The target is a type II toxin-antitoxin system HicA family toxin from Verrucomicrobiota.

Target sequence: MRLPRDVSGPELVKALRTLGYESTRQRGSHLRVTTQQGGQHHEVVPNHRSIKTGTLSGILKSIAAHHRMTVDELLAILKL

Starting nanobody, numbered sequentially along the chain: QVQLVESGGGLVQAGGSLKVSCAASGRTSDDYFMAWFRQAPGKEREFVSGILTESYTLYADSVKGRFTISRDNTKNTVSLQMDSLKPEDTAVYYCAAFDRGEAYIGKPEYAAYWGQGTQVTVSS

Predicted structure:
């Protein structure tokens, strides 16, 4: 699995709109997003200029699992 | 600057099949997600199907199991195979293109480009 470098929180949230994620209220340094596509699923995205690789991997794995795809397929959809 | 041209519409008996196609020109399919919408007289334009990858396709509940969306990147086309057609499938079918990473594919207001539509009529 090859992760993009220097992905910001806002960039990730914007890209996730393609899978139906809408942002809600920010809580501290985190952005909360929710989708109804494929069922309800919530994620919390750090509002940082560069998301740490481990955190990004965890978020992407959670999203990919909900949508029944591989992380590589997810990355192709998001084009981070 | 993407132009979308639908084809393949027509009149078909209930229970029959029809395939509509959408040819895209201007830019490669790598820049856009493609979807089909439809609009029946007096109704709002509604989502029918979309394709994000060959293994991740979306369908409205009303067409699941009857319609199949597919993409041919060598011809830069997206197609919708419509089987077991019902009179309530009668509508103008529109092809739409959505920018990758910016837009919710199931909502018509997020489409960047639209085709002119192709009429599908299903008689009893």

All structures and effects described here are computed predictions rather than measurements, and real binding may differ.

## Variant 1: G101N

The replacement G101N, in the nanobody's CDR3, has a neutral predicted effect. In the starting design, which serves as the first baseline, the backbone of G101 hydrogen-bonds to target T18. The asparagine variant cannot be placed reliably on the target, so its contacts do not explain the result. Glycine stays.

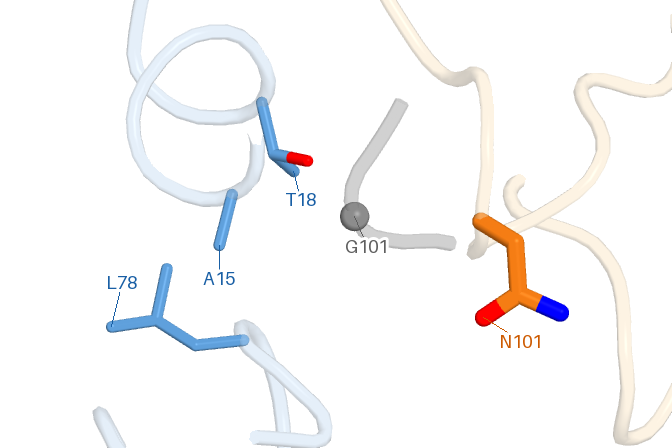
G101N near target A15, T18 and L78, with the old side chain in gray, the new one in orange and target residues in blue. Each close-up shows one of several predicted models, with close polar atoms joined by dashes; the description keeps to bonds found in a majority of the models.

## Variant 2: E102W

At the next CDR3 position, E102W leaves predicted binding about the same. The glutamate rests against target K14, and so does the tryptophan. W102 adds a backbone hydrogen bond to target T18, and binder Y104 reaches target L19, but binder G101 loses its own bond to T18. The gains and the loss may simply cancel, and the baseline keeps E102.

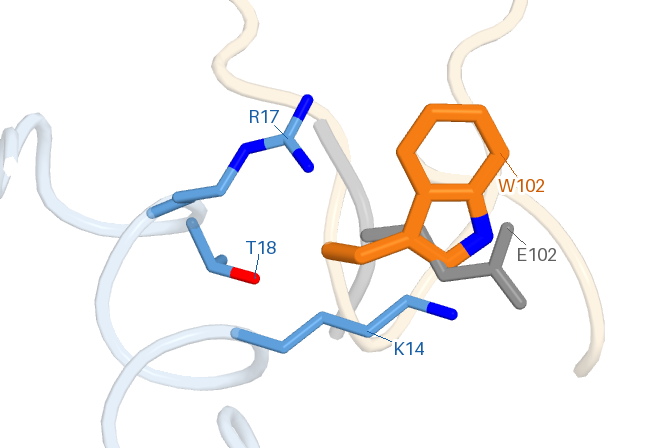
E102W with target K14, R17 and T18.

## Variant 3: I105Y

I105Y, also in CDR3, is predicted to diminish binding. The isoleucine only grazes target T18, yet with tyrosine the nanobody has no dependable position on the target. So faint a contact does not account for the loss, though the larger ring might disturb the shape of the loop. I105 is retained.

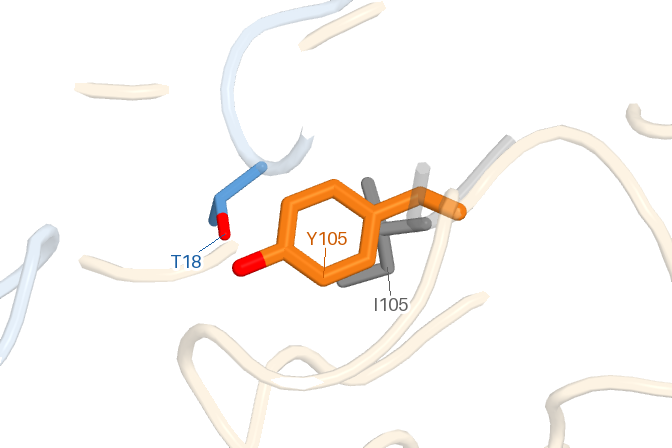
I105Y beside target T18.

## Variant 4: Y104V

The predicted effect of Y104V in CDR3 is negative. The tyrosine lies against target G20, a loop residue whose lack of a side chain leaves its backbone accessible. How the valine variant sits is uncertain. Valine branches close to its own backbone and restricts the shapes a loop can take, which may be unwelcome here. The replacement is dropped.

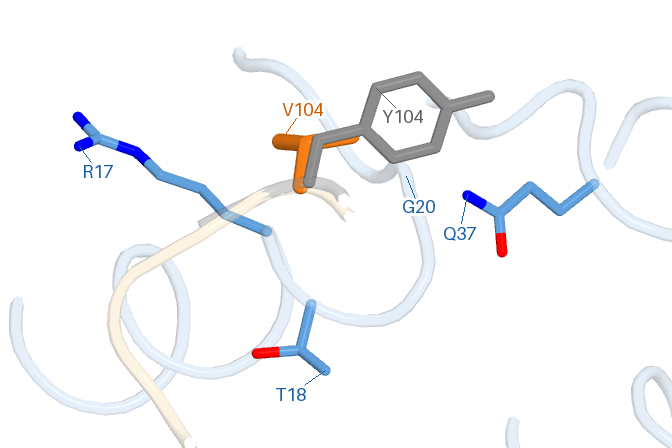
Y104V with target R17, T18, G20 and Q37.

## Variant 5: L52T

In CDR2, L52T is predicted to diminish binding. The leucine makes a hydrophobic contact with I77, on a target helix, while the threonine variant yields no trustworthy arrangement of the complex. A shorter, more polar side chain probably covers that nonpolar surface less well. The starting design remains the baseline.

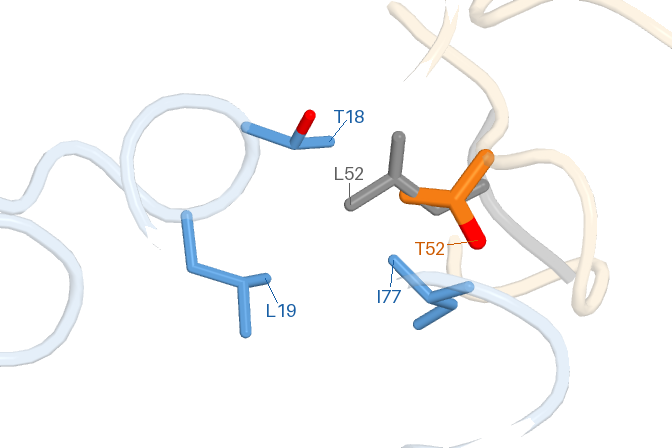
L52T laid onto the earlier design's pose, with target T18, L19 and I77.

## Variant 6: L52Y

At the same position, L52Y is predicted to boost binding. Tyrosine preserves the contact that leucine makes with target I77 and extends it across target T18 and L19. It also forms hydrogen bonds to the backbone of T18 and to target Q37.

Tyrosine pairs a broad nonpolar ring with a polar tip, which plausibly suits a site where hydrophobic side chains lie next to hydrogen-bonding groups. L52Y is carried forward into the new baseline.

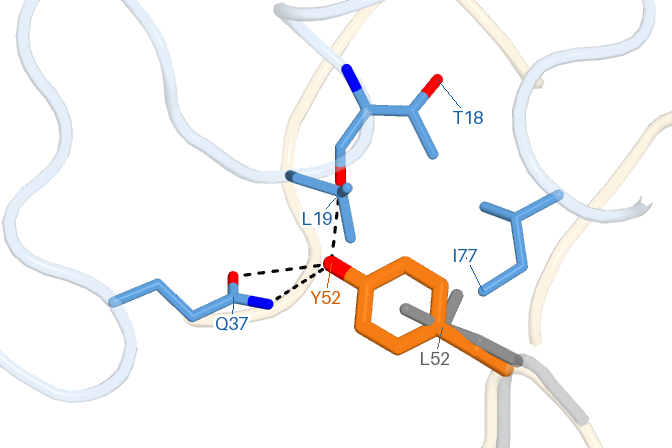
L52Y among target T18, L19, Q37 and I77.

## Variant 7: R100E

R100E, in CDR3, has a strongly negative predicted effect. In the baseline, the arginine hydrogen-bonds to the backbone of target I77 and lies along target K79, although both side chains are positive. The glutamate variant has no well-defined placement.

Reversing a charge can look like an easy way to relieve repulsion. However, glutamate is shorter than arginine and its side chain cannot donate a hydrogen bond to a backbone carbonyl, so it likely gives up more than it gains. R100 stays.

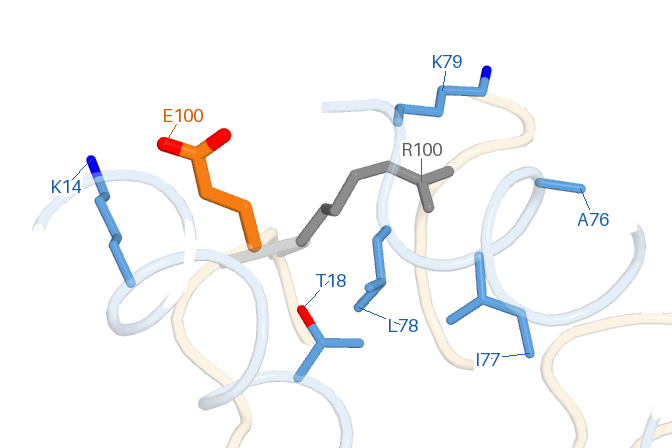
R100E laid onto the earlier design's pose, with target K14, T18, A76, I77, L78 and K79.

## Variant 8: Y52W

Back in CDR2, Y52W is predicted to diminish binding sharply. Tyrosine touches target T18, L19, Q37 and I77, with hydrogen bonds to Q37 and the T18 backbone. With tryptophan, the modelled complex is unreliable. The double ring is wider and has no hydroxyl, which suggests that tyrosine's advantage comes from shape and hydrogen bonding more than from bulk. The baseline keeps Y52.

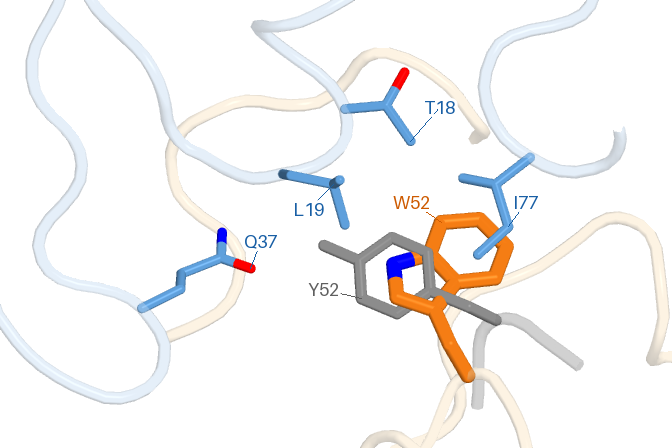
Y52W among target T18, L19, Q37 and I77.

## Variant 9: Y104D

For Y104D in CDR3, the predicted effect is strongly negative. The replacement removes the ring that rests on target G20, and the variant's own contacts cannot be read with confidence. One possible reason for the loss is that aspartate holds a charge close to the target's backbone, where it would shed water without a suitable partner. The replacement is discarded.

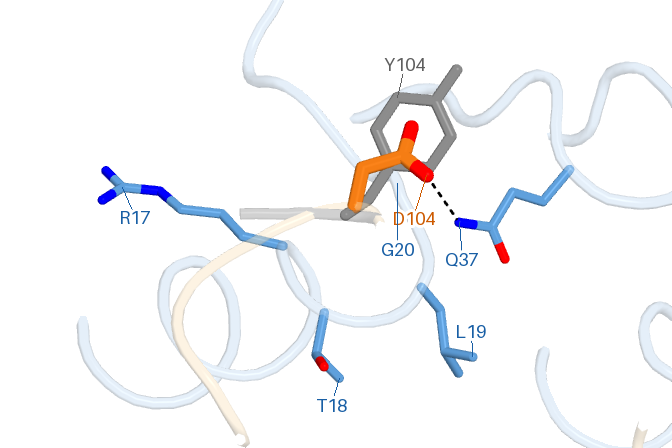
Y104D with target R17, T18, L19, G20 and Q37.

## Variant 10: A103G

The predicted effect of A103G, one step back along CDR3, is positive. Alanine in the baseline only brushes target R17 and T18, as does the glycine that replaces it. The difference appears next door, where binder Y104 gains a backbone-to-backbone hydrogen bond with target R17 and a contact with target Q37.

Glycine allows backbone angles that other residues disfavor, so it may let the loop settle closer to the target. A replacement can thus help through its neighbors. A103G joins L52Y in the baseline.

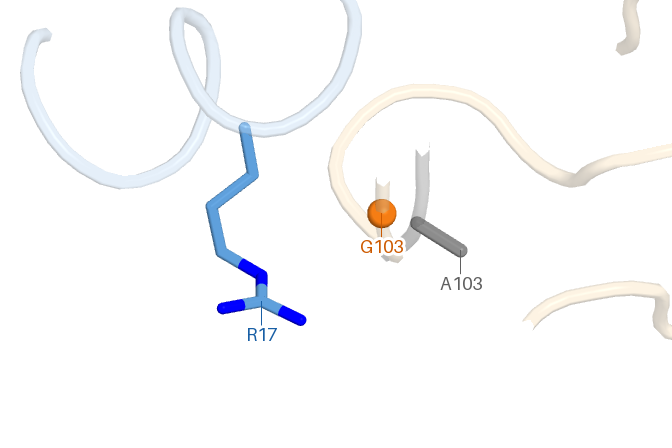
A103G beside target R17.

## Variant 11: D30E

In CDR1, D30E makes essentially no difference to predicted binding. Both residues hydrogen-bond to target K79 through their backbone. Lengthening the side chain while keeping its charge would be expected to matter little to such a bond. D30 remains.

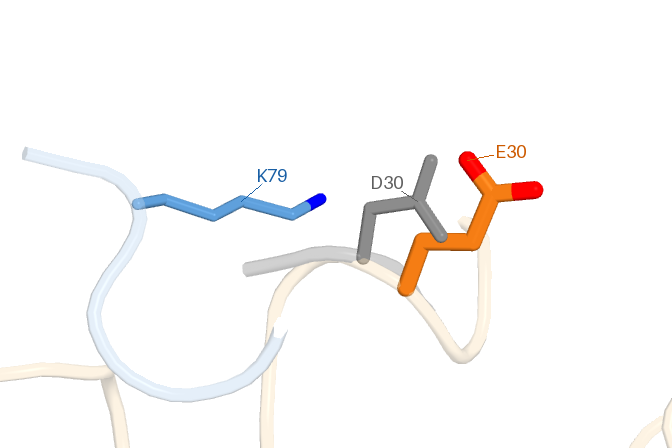
D30E beside target K79.

## Variant 12: Y104G

Y104G, in CDR3, is predicted to boost binding. The tyrosine's contacts with target G20 and Q37 disappear, while the backbone hydrogen bond with target R17 survives. Binder I105 gains a backbone hydrogen bond to Q37, and binder Y56 comes against target L19. In exchange, binder Y52 no longer packs against Q37, Y56 loses its hydrogen bond to Q37, and binder S55 loses one to target E73.

These mixed changes do not explain the gain by themselves. With glycine already at 103, another may let the main chain fit the target more comfortably. Poor results with valine and aspartate therefore need not mean that the original ring is essential. The baseline becomes L52Y/A103G/Y104G.

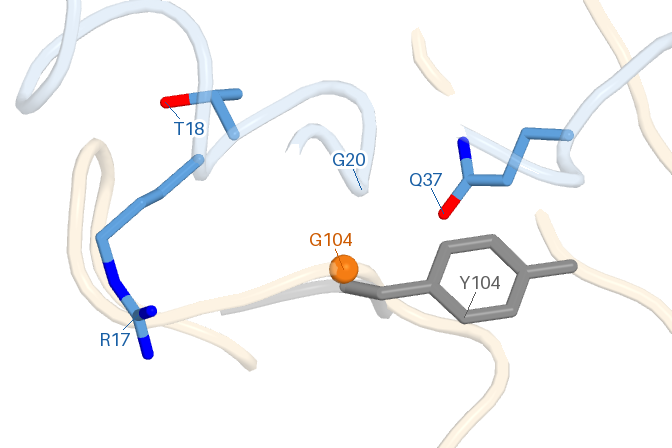
Y104G with target R17, T18, G20 and Q37.

## Variant 13: F33H

The CDR1 replacement F33H is predicted to diminish binding greatly. Phenylalanine sits against target T18 and I77, both of which binder Y52 also touches. The histidine variant finds no convincing position. Although histidine is aromatic too, it is smaller and much more polar, and is probably a poor match for this largely nonpolar patch. F33 is kept.

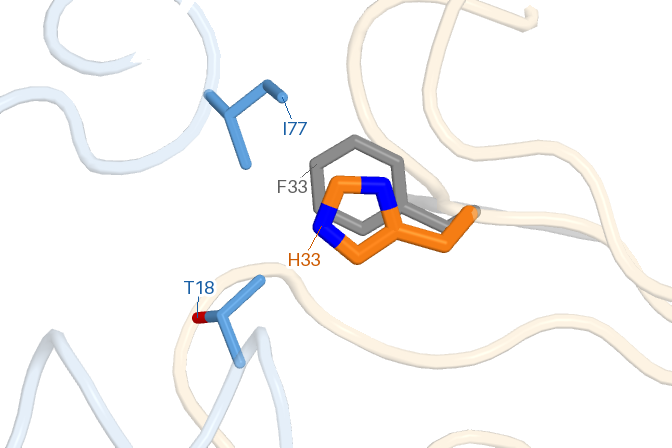
F33H laid onto the earlier design's pose, with target T18 and I77.

## Variant 14: E102I

With E102I in CDR3, the predicted effect is neutral. In the current baseline, glutamate forms a salt bridge with target K14 and a backbone hydrogen bond to target R17. Isoleucine gives up the salt bridge but keeps the backbone bond, and binder R100 picks up a contact with target T18. Together with E102W, this suggests that the charge at 102 contributes little overall. The baseline is unchanged.

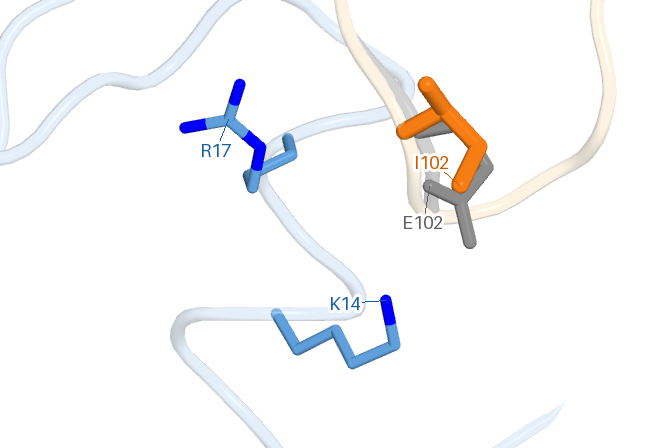
E102I with target K14 and R17.

## Variant 15: G104V

Giving CDR3 position 104 a side chain again, G104V has a negative predicted effect. Valine keeps the backbone bond with target R17 and restores the contact with target G20. Binder Y52 packs against target Q37 once more, and binder Y56 regains its hydrogen bond to it. However, Y56 leaves target L19, and binder I105 loses its backbone bond to Q37.

This largely reverses the rearrangement seen with Y104G, supporting the inference that the fit allowed by glycine is worth more than covering G20. G104 stays.

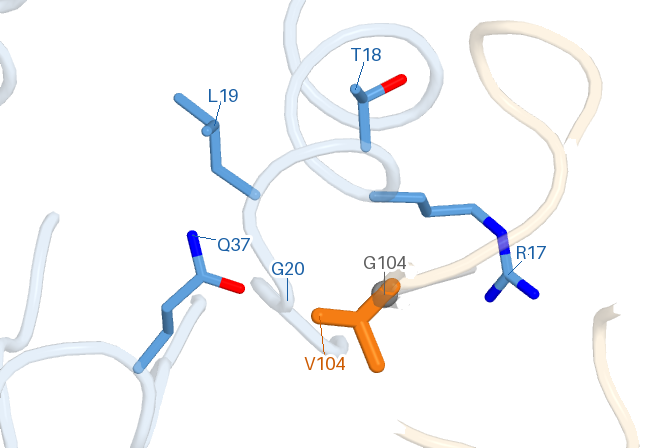
G104V with target R17, T18, L19, G20 and Q37.

## Variant 16: D30E

Tried on the current baseline, D30E in CDR1 again leaves predicted binding about level. This time the aspartate forms a salt bridge with target K79, whereas the glutamate makes only glancing contact. The bridge seems to add little, perhaps because water competes for both charges. D30 is retained.

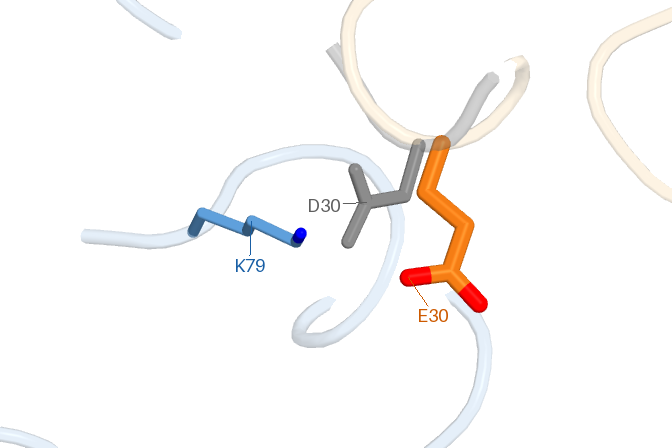
D30E beside target K79.

## The final design

The best design overall is L52Y/A103G/Y104G. It is predicted to bind far better than the starting nanobody, and its interface is modelled with confidence.

Final sequence: QVQLVESGGGLVQAGGSLKVSCAASGRTSDDYFMAWFRQAPGKEREFVSGIYTESYTLYADSVKGRFTISRDNTKNTVSLQMDSLKPEDTAVYYCAAFDRGEGGIGKPEYAAYWGQGTQVTVSS

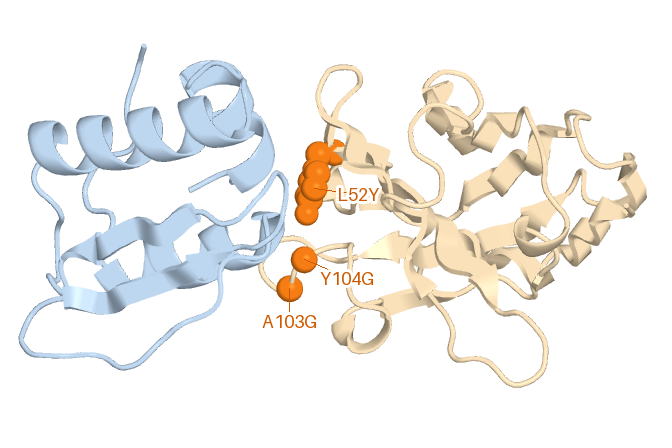
The whole final complex, with the target in pale blue, the binder in pale orange and the side chains that differ from the start as orange spheres.

## What this target wants from a binder

The predictions favor aromatic side chains over the target patch formed by T18, L19 and I77. Binder position 33 prefers phenylalanine to histidine. Position 52 does best with tyrosine, which covers the patch and hydrogen-bonds to the T18 backbone and target Q37. Around them, binder T53 meets target I77, binder Y56 meets target L19, H67 and M69, binder L58 meets target Q37, and binder Y110 meets target E22, though no variant tests these positions.

In CDR3, the predictions favor arginine at 100, which reaches the backbone of target I77, and glycines at 103 and 104. This loop works largely through its main chain, with binder G101, E102, G104 and I105 supplying hydrogen bonds to target K14, R17, T18 and Q37. The salt bridges from binder D30 and E102 appear dispensable.

On the binder, the predictions argue against histidine at 33, threonine or tryptophan at 52, glutamate at 100, valine or aspartate at 104, and tyrosine at 105.